# Side-chain replacements in a minibinder against a DUF1877 family protein

The starting design is a 66-residue, three-helix minibinder that lays its second helix across a DUF1877 family protein from Actinomycetes. Every structure and binding effect described here comes from computation rather than measurement.

Target sequence: MGEMNIVFAAPDDETAIAELGDWLGRPPVHNDDKLRPELLAELEALLTGRDSQEIAADPRHCVQITEIFNEDAGVVEAGLVTVTDTLTHALAVADTEALSAAAAAWSHGEYAVQGLAIVARHAAAHGHHMYSFWYF

Starting design: QFFNPYLYPQFAKSGKILEYKIAMKYRRLFFIKERNGGKMSPEDKAEYERLMREIEELKKERDALQ

In silico complex, binder last:
Amino acid sequence: MGEMNIVFAAPDDETAIAELGDWLGRPPVHNDDKLRPELLAELEALLTGRDSQEIAADPRHCVQITEIFNEDAGVVEAGLVTVTDTLTHALAVADTEALSAAAAAWSHGEYAVQGLAIVARHAAAHGHHMYSFWYF
Amino acid sequence: QFFNPYLYPQFAKSGKILEYKIAMKYRRLFFIKERNGGKMSPEDKAEYERLMREIEELKKERDALQ
Repeated sequence: MGEMNIVFAAPDDETAIAELGDWLGRPPVHNDDKLRPELLAELEALLTGRDSQEIAADPRHCVQITEIFNEDAGVVEAGLVTVTDTLTHALAVADTEALSAAAAAWSHGEYAVQGLAIVARHAAAHGHHMYSFWYF
Repeated sequence: QFFNPYLYPQFAKSGKILEYKIAMKYRRLFFIKERNGGKMSPEDKAEYERLMREIEELKKERDALQ
């Protein structure tokens, strides 16, 4: 089963929800699959040294702010989750060497670090937050 | 700078085009779901249900390509 992810930057939760299609269709975005909460926590820990329990308790760590529930199947089939500001900032300010070191150590694909950093830099430049739209 | 899947027939039948179509329909679903504080008119409910069916059909088409 593939879990699709589209990571983007938006000013706030309300705007991310209300204008979701605009953000999904407008670069920079990062397309990924199976970009699970534990992978994002791992990457944040690699870039910042932040404790895993502190990351898991962060009020922006993969918090689902909207969803599509399929009543016939009895499951949530799509949703929008937040990304911590600490991870977003760390990705935005990391130089090439730091990103390469994190990519080498991370359990997920190396290209994902570069794609996430592009979105994070855009977020930092505009005072935005990062979000991940997911669906099955 | 805008991607137009209909200018690239090969991409029109690829899984990437189907994922793009699915994502755009979810965009509309989230908009309908969230506007007016989640209170949907009969017209909004009908559009929501139609989009859910269209997404399901697109997912079937996507999954058949695998």

On binder helix 2, Glu19 and Ile22 meet target Tyr135, while binder Tyr26 and Phe30 cover a strand surface that includes target Ile68, Ala78 and Phe133. Binder Arg27 and Glu34 reach a neighbouring target helix. From binder helix 3, Tyr48 and Met52 lean on target Ile68, and binder Lys59 pairs with target Glu77. Each candidate is made from, and compared with, the best design so far, which we call the working design.

1. K59L replaces a lysine on helix 3 that forms a salt bridge with target Glu77 and a hydrogen bond to the backbone of target Phe136. For this variant, we'd expect binding to be far weaker than the working design's. The model cannot place it reliably, plausibly because leucine can make neither polar interaction.

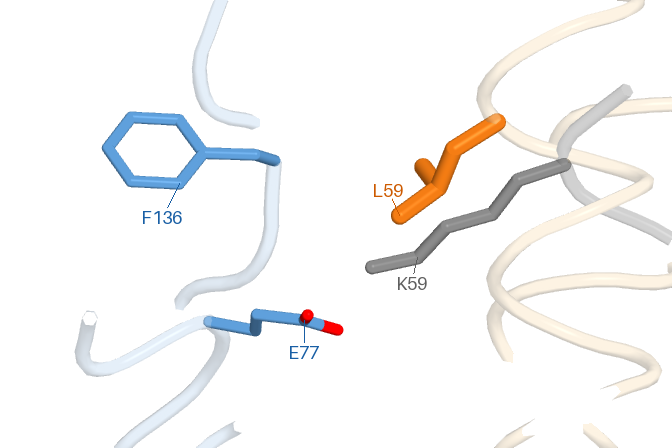
K59L beside target Glu77 and Phe136, with the old side chain in gray, the new one in orange and target residues in blue. Each close-up shows one of several predicted models, with close polar atoms joined by dashes; the text counts only contacts that most of the models share.

2. I22K and R27H change two helix 2 residues: the isoleucine rests on target Tyr135, and the arginine touches target Gly21 and pairs with Asp22. Swapping them in is predicted to leave a weaker binder. No dependable complex emerges. A charge at a hydrophobic contact or the loss of a salt bridge could be responsible.

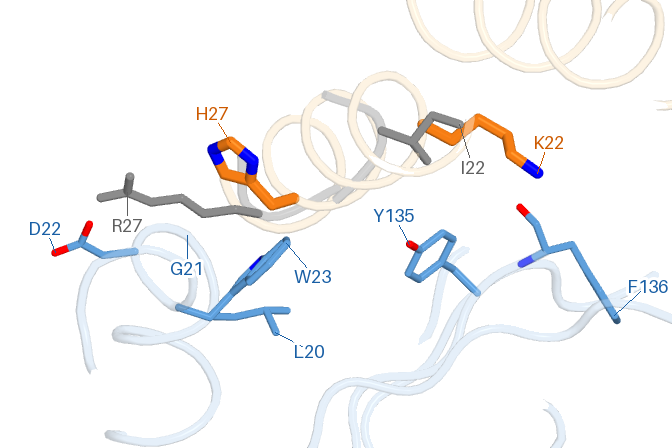
R27H and I22K near target Gly21, Asp22 and Tyr135.

3. R27N replaces the same arginine, and F31W enlarges a helix 2 residue with no consistent target contact. The binder bearing both is predicted to stick less well than the working design. Binder Asn27 hydrogen-bonds to the backbone of target Ile17 and Gly21, binder Trp31 reaches target Ala18, and binder Tyr20 and Met24 also gain packing. These added contacts do not explain the decline, though the lost salt bridge may contribute.

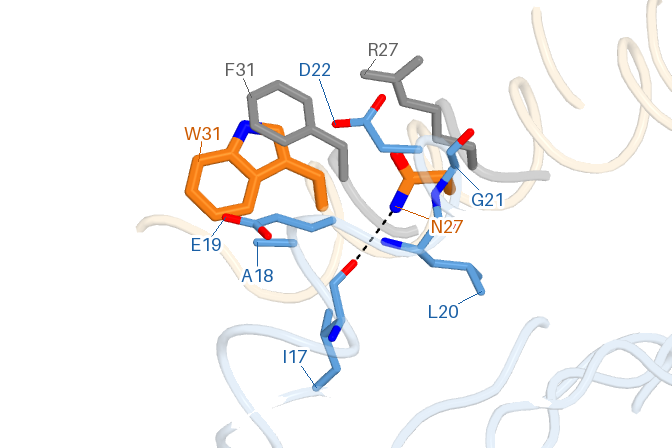
R27N and F31W alongside target Ile17 through Asp22.

4. I22L, M24L and Y48S alter, respectively, a helix 2 contact with target Tyr135, a nearby residue with no regular partner, and a helix 3 contact with target Ile68. The computed call on binding is unfavorable, and the candidate's placement is uncertain. Serine probably cannot reach as far as tyrosine, but its effect is not isolated.

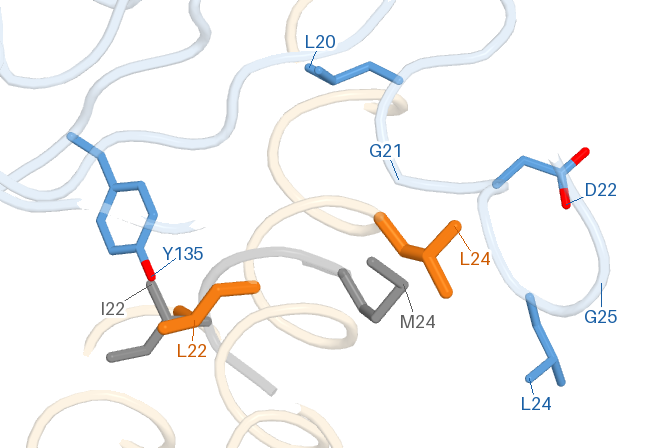
I22L and M24L with target Leu20, Leu24 and Tyr135.

5. K33G removes a helix 2 side chain that only grazes target Thr66, Glu67 and Ile68. The change seems to hurt predicted binding badly, leaving no well-defined complex. Such light contacts hardly account for this, so glycine may be loosening the helix itself.

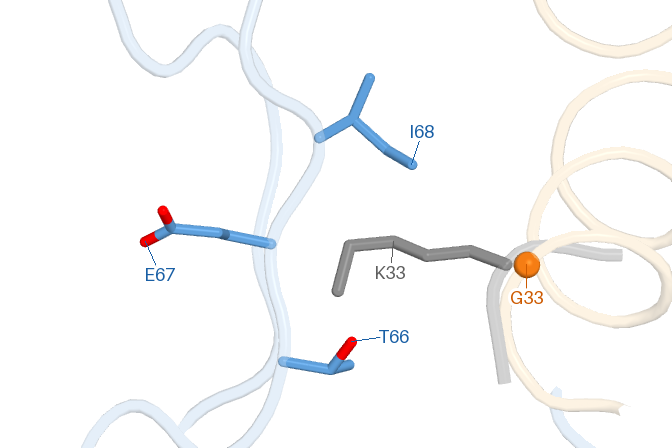
K33G, laid onto the earlier design's pose, near target Thr66, Glu67 and Ile68.

6. L29W replaces a helix 2 leucine that sits against target Ile68. We'd expect much weaker binding than the working design's. The model finds no convincing fit, perhaps because an indole is too bulky where several binder side chains already converge.

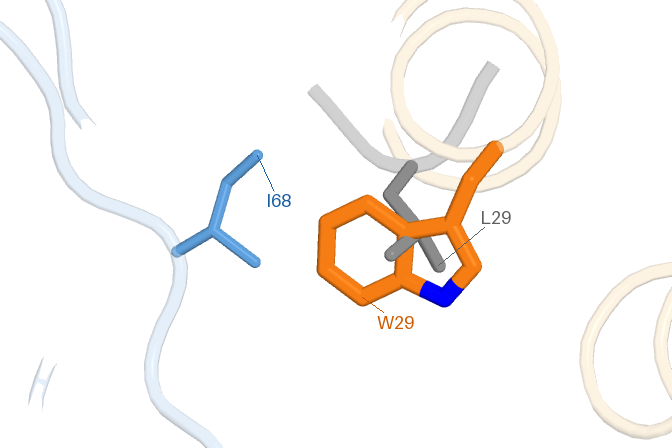
L29W next to target Ile68.

7. Y26W changes the helix 2 tyrosine that nestles among target Ile68, Ala78, Phe133 and Tyr135 and hydrogen-bonds to target Glu77. Swapping it in is predicted to give a far weaker binder, with no settled position on the target. Tryptophan is larger and lacks the hydroxyl, so both shape and hydrogen bonding may suffer.

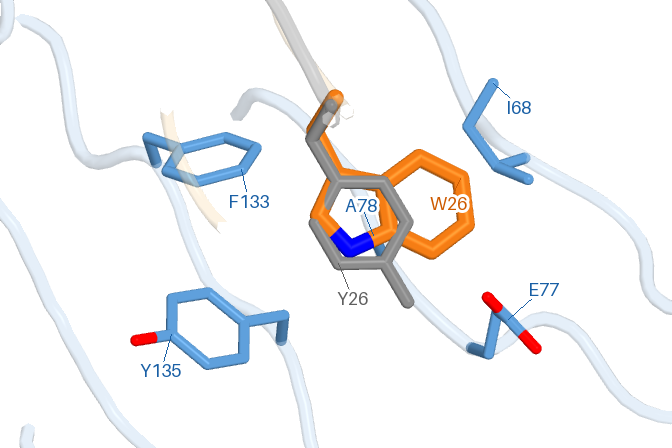
Y26W, laid onto the earlier design's pose, among target Ile68, Glu77, Phe133 and Tyr135.

8. R27Q, E34I and K59V remove charged residues from helices 2 and 3. The arginine and lysine pair with target Asp22 and Glu77, while the glutamate touches target Ile17 and hydrogen-bonds to Thr66. In the model, this candidate sticks far worse than the working design and cannot be placed with confidence. Losing binder Lys59 might suffice, judging by K59L, though the other replacements may add to it.

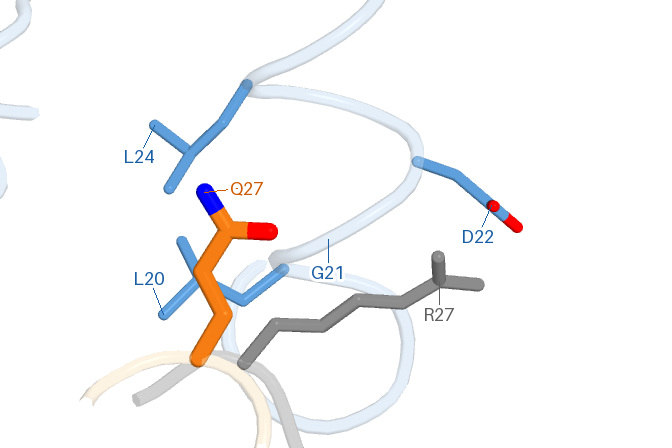
R27Q near target Leu20, Gly21, Asp22 and Leu24.

9. I22H changes only the helix 2 isoleucine resting on target Tyr135. The predicted effect on binding is strongly unfavorable. There is no trustworthy complex to inspect, but a polar imidazole is probably a poor substitute for aliphatic packing against that ring.

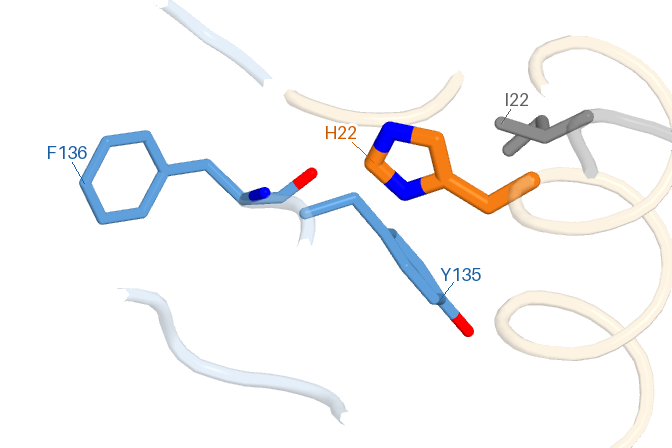
I22H beside target Tyr135 and Phe136.

10. N4S lies in the binder's N-terminal loop and P9A in helix 1, and neither original residue keeps up a target contact. The pair seems to help predicted binding, and this becomes the working design. The binder shifts: its Ser4 brushes target Trp23, its Leu7 meets target Ile6, and its Gln10 lies against target Val29 and hydrogen-bonds to that backbone. Removing proline may let helix 1 form and dock better, although the two replacements are not separated.

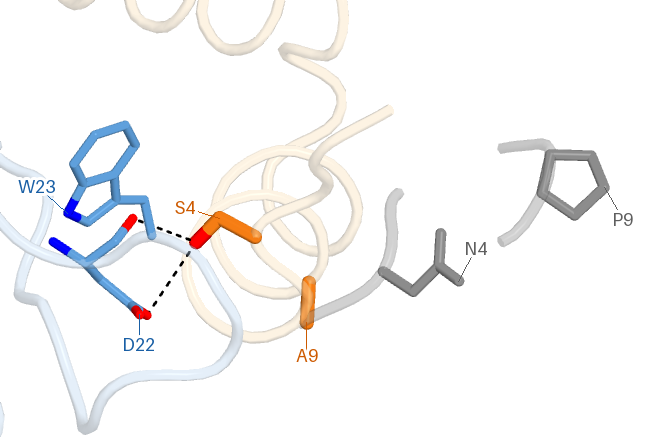
N4S and P9A near target Asp22 and Trp23, with the old binder laid onto the new pose.

11. Y26F and K59F replace the helix 2 tyrosine and helix 3 lysine that both engage target Glu77. We'd expect weaker binding than the working design's. Binder Phe26 keeps the hydrophobic packing and binder Phe59 leans on target Phe136, but neither bonds to target Glu77. That loss likely outweighs gains elsewhere, including a salt bridge from binder Lys16 to target Asp33.

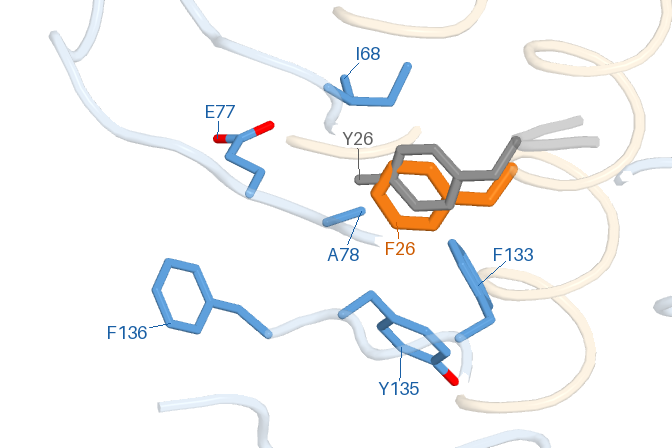
Y26F among target Ile68, Glu77, Ala78, Phe133 and Tyr135.

12. R27A trims the helix 2 arginine, which in the shifted pose lies against target Leu20 and Trp23 and hydrogen-bonds to the backbone of target Glu19. The swap is predicted to give a stronger binder and is carried forward. Binder Ala27 still touches target Leu20, binder Phe2 reaches target Gly21, and binder Ser4 and Leu7 engage target Leu24, although binder Gln10 and Lys33 give up some contacts. A small, helix-friendly residue may let the N-terminal segment settle against the target helix.

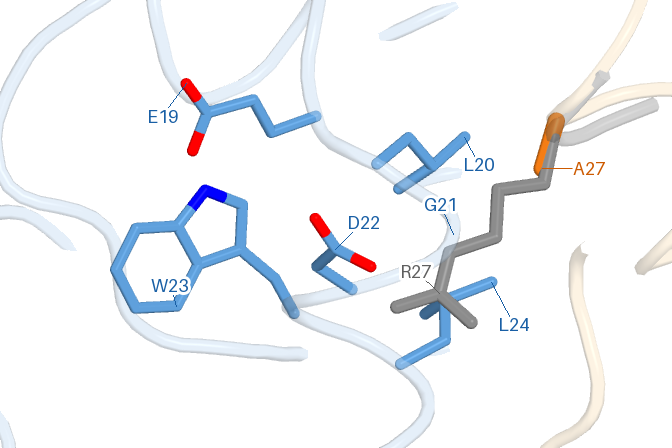
R27A alongside target Glu19 through Leu24.

13. F11L, Y26L and K59I span all three helices. The phenylalanine now contacts target Met4, Ile6 and Asn31, while the tyrosine and lysine still hold target Glu77. The binder bearing them is computed to stick far worse than the working design, and its docking is unresolved. Losing aromatic surface and polar bonds together is a plausible cause.

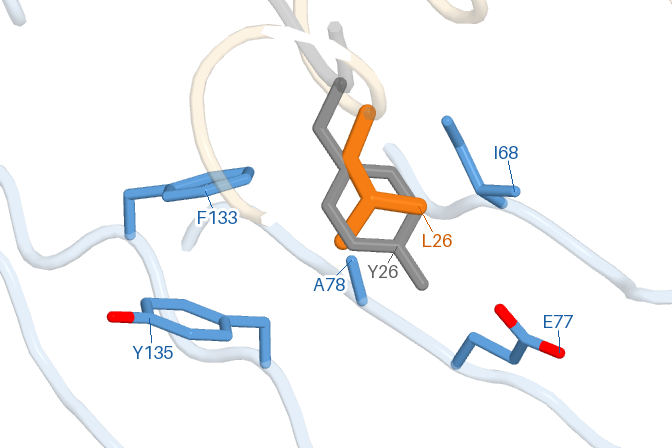
Y26L among target Ile68, Glu77, Ala78, Phe133 and Tyr135.

14. Q10I replaces a helix 1 glutamine that hydrogen-bonds to target Asn31 and the Val29 backbone. On helix 2, I22M alters the contact with target Tyr135, and K33H replaces a lysine bonded to the backbone of target Glu67. The computed call is unfavorable. Binder Met22 keeps its partner, but binder Ile10 only skims the target and binder His33 has no lasting contact. The missing hydrogen bonds, including that from binder Lys59 to target Phe136, are a likely cost.

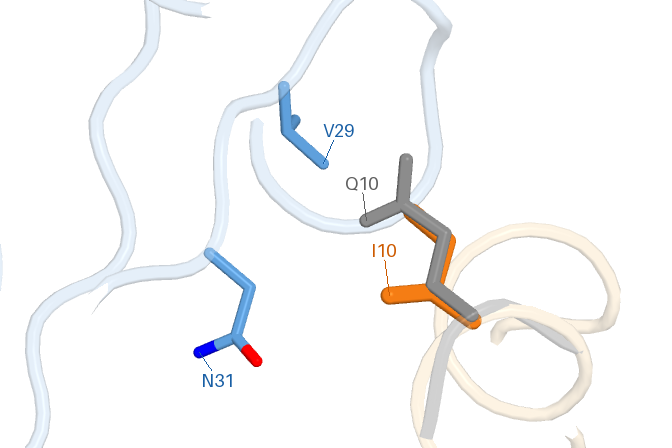
Q10I next to target Val29 and Asn31.

15. Y26V, L29E and F30E change helix 2 residues gathered around target Ile68, with the phenylalanine also reaching target Leu20, Ala78 and Phe133. The combination seems to hurt predicted binding severely, and no credible arrangement results. Shrinking the tyrosine and bringing carboxylates onto a largely hydrophobic surface probably undermines the central packing.

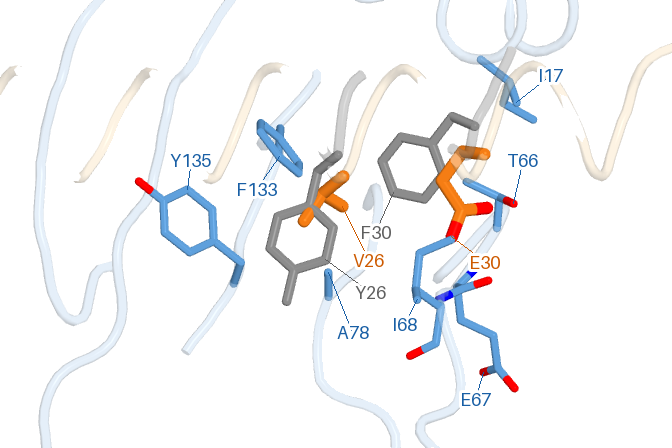
F30E and Y26V, laid onto the earlier design's pose, near target Ile68, Ala78, Phe133 and Tyr135.

16. S14K replaces a helix 1 serine with no regular target partner, while E19D and E34D shorten acids on helix 2. Binder Glu19 contacts target Met4 and Tyr135, and binder Glu34 rests on target Ile17 and Ala18, near the like charge of target Glu14. We'd expect stronger binding, and this becomes the working design. Binder Lys14 hydrogen-bonds to the side chain and backbone of target Asn31. Binder Asp19 keeps its packing with target Met4 but only the backbone hydrogen bond to target Tyr135, and binder Asp34 keeps its packing without the close like charge. New hydrogen bonds and reduced repulsion could both contribute.

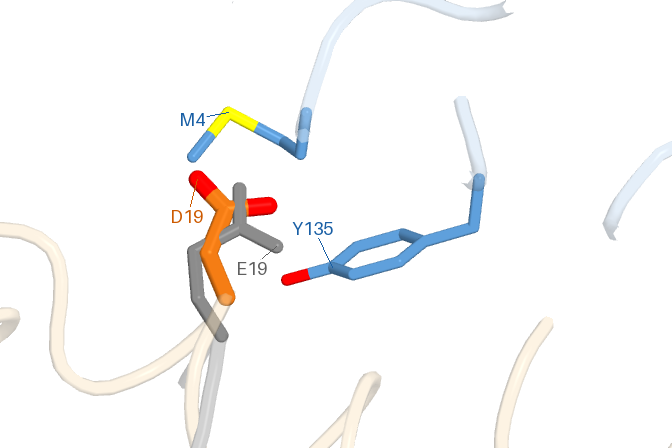
E19D beside target Met4 and Tyr135.

17. F3Y, in the N-terminal loop, and F31L, on helix 2, replace phenylalanines that lightly brush target Gly25 and Ala18, respectively. Swapping them in is predicted to leave an about equally good binder, so the working design stays. Binder Asp19 gains a hydrogen bond to target Tyr135, but both new side chains remain peripheral, which probably explains the indifference.

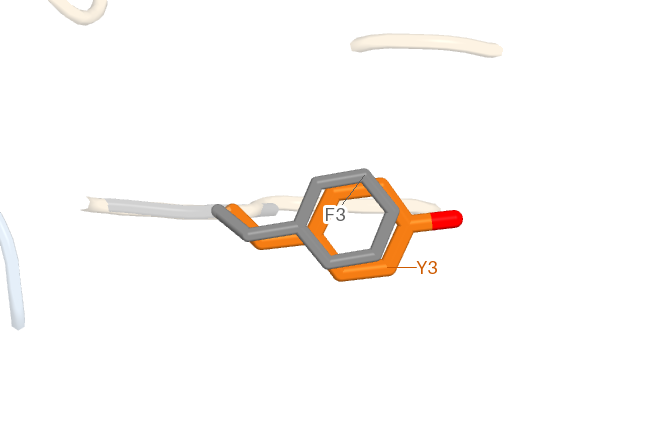
F3Y, with no target residue close enough to be drawn.

The best design overall comes from candidate 16 and carries N4S, P9A, S14K, E19D, R27A and E34D. It is predicted to bind far better than the start, with a confidently modelled interface.

Final design: QFFSPYLYAQFAKKGKILDYKIAMKYARLFFIKDRNGGKMSPEDKAEYERLMREIEELKKERDALQ

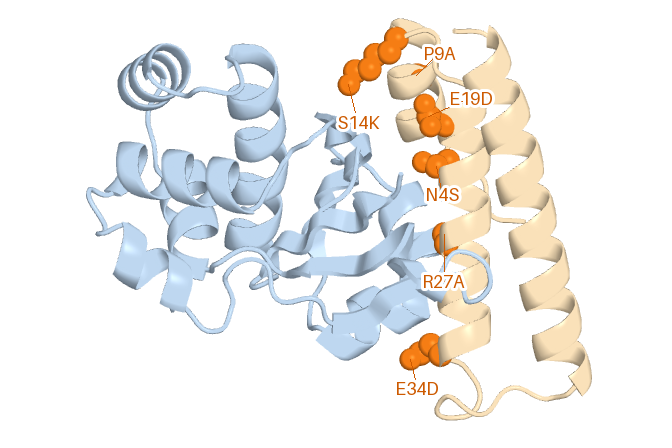
The whole final complex, with the target in pale blue, the binder in pale orange and side chains that differ from the start as orange spheres.

For this target, the predictions favor a hydrophobic centre bordered by polar bonds. Binder Tyr26 and Phe30 supply aromatic packing over target Ile68, Ala78 and Phe133, supported by binder Tyr48 and Met52 and by medium-sized aliphatic residues at binder positions 22 and 29. Target Glu77 appears to want both the hydroxyl of binder Tyr26 and the charge of binder Lys59. The favored designs also have alanine at binder position 27 and bring helix 1 onto the target, where binder Leu7 and Phe11 pack and binder Gln10 and Lys14 hydrogen-bond around target Val29 and Asn31.

On the binder, the predictions argue against histidine at 22, tryptophan at 26 or 29, glycine at 33 and a hydrophobic residue at 59. Less directly, since those replacements came in groups, they also discourage proline at 9 and acids at 29 and 30. Overall, they favor preserving the central contacts and refining the edges.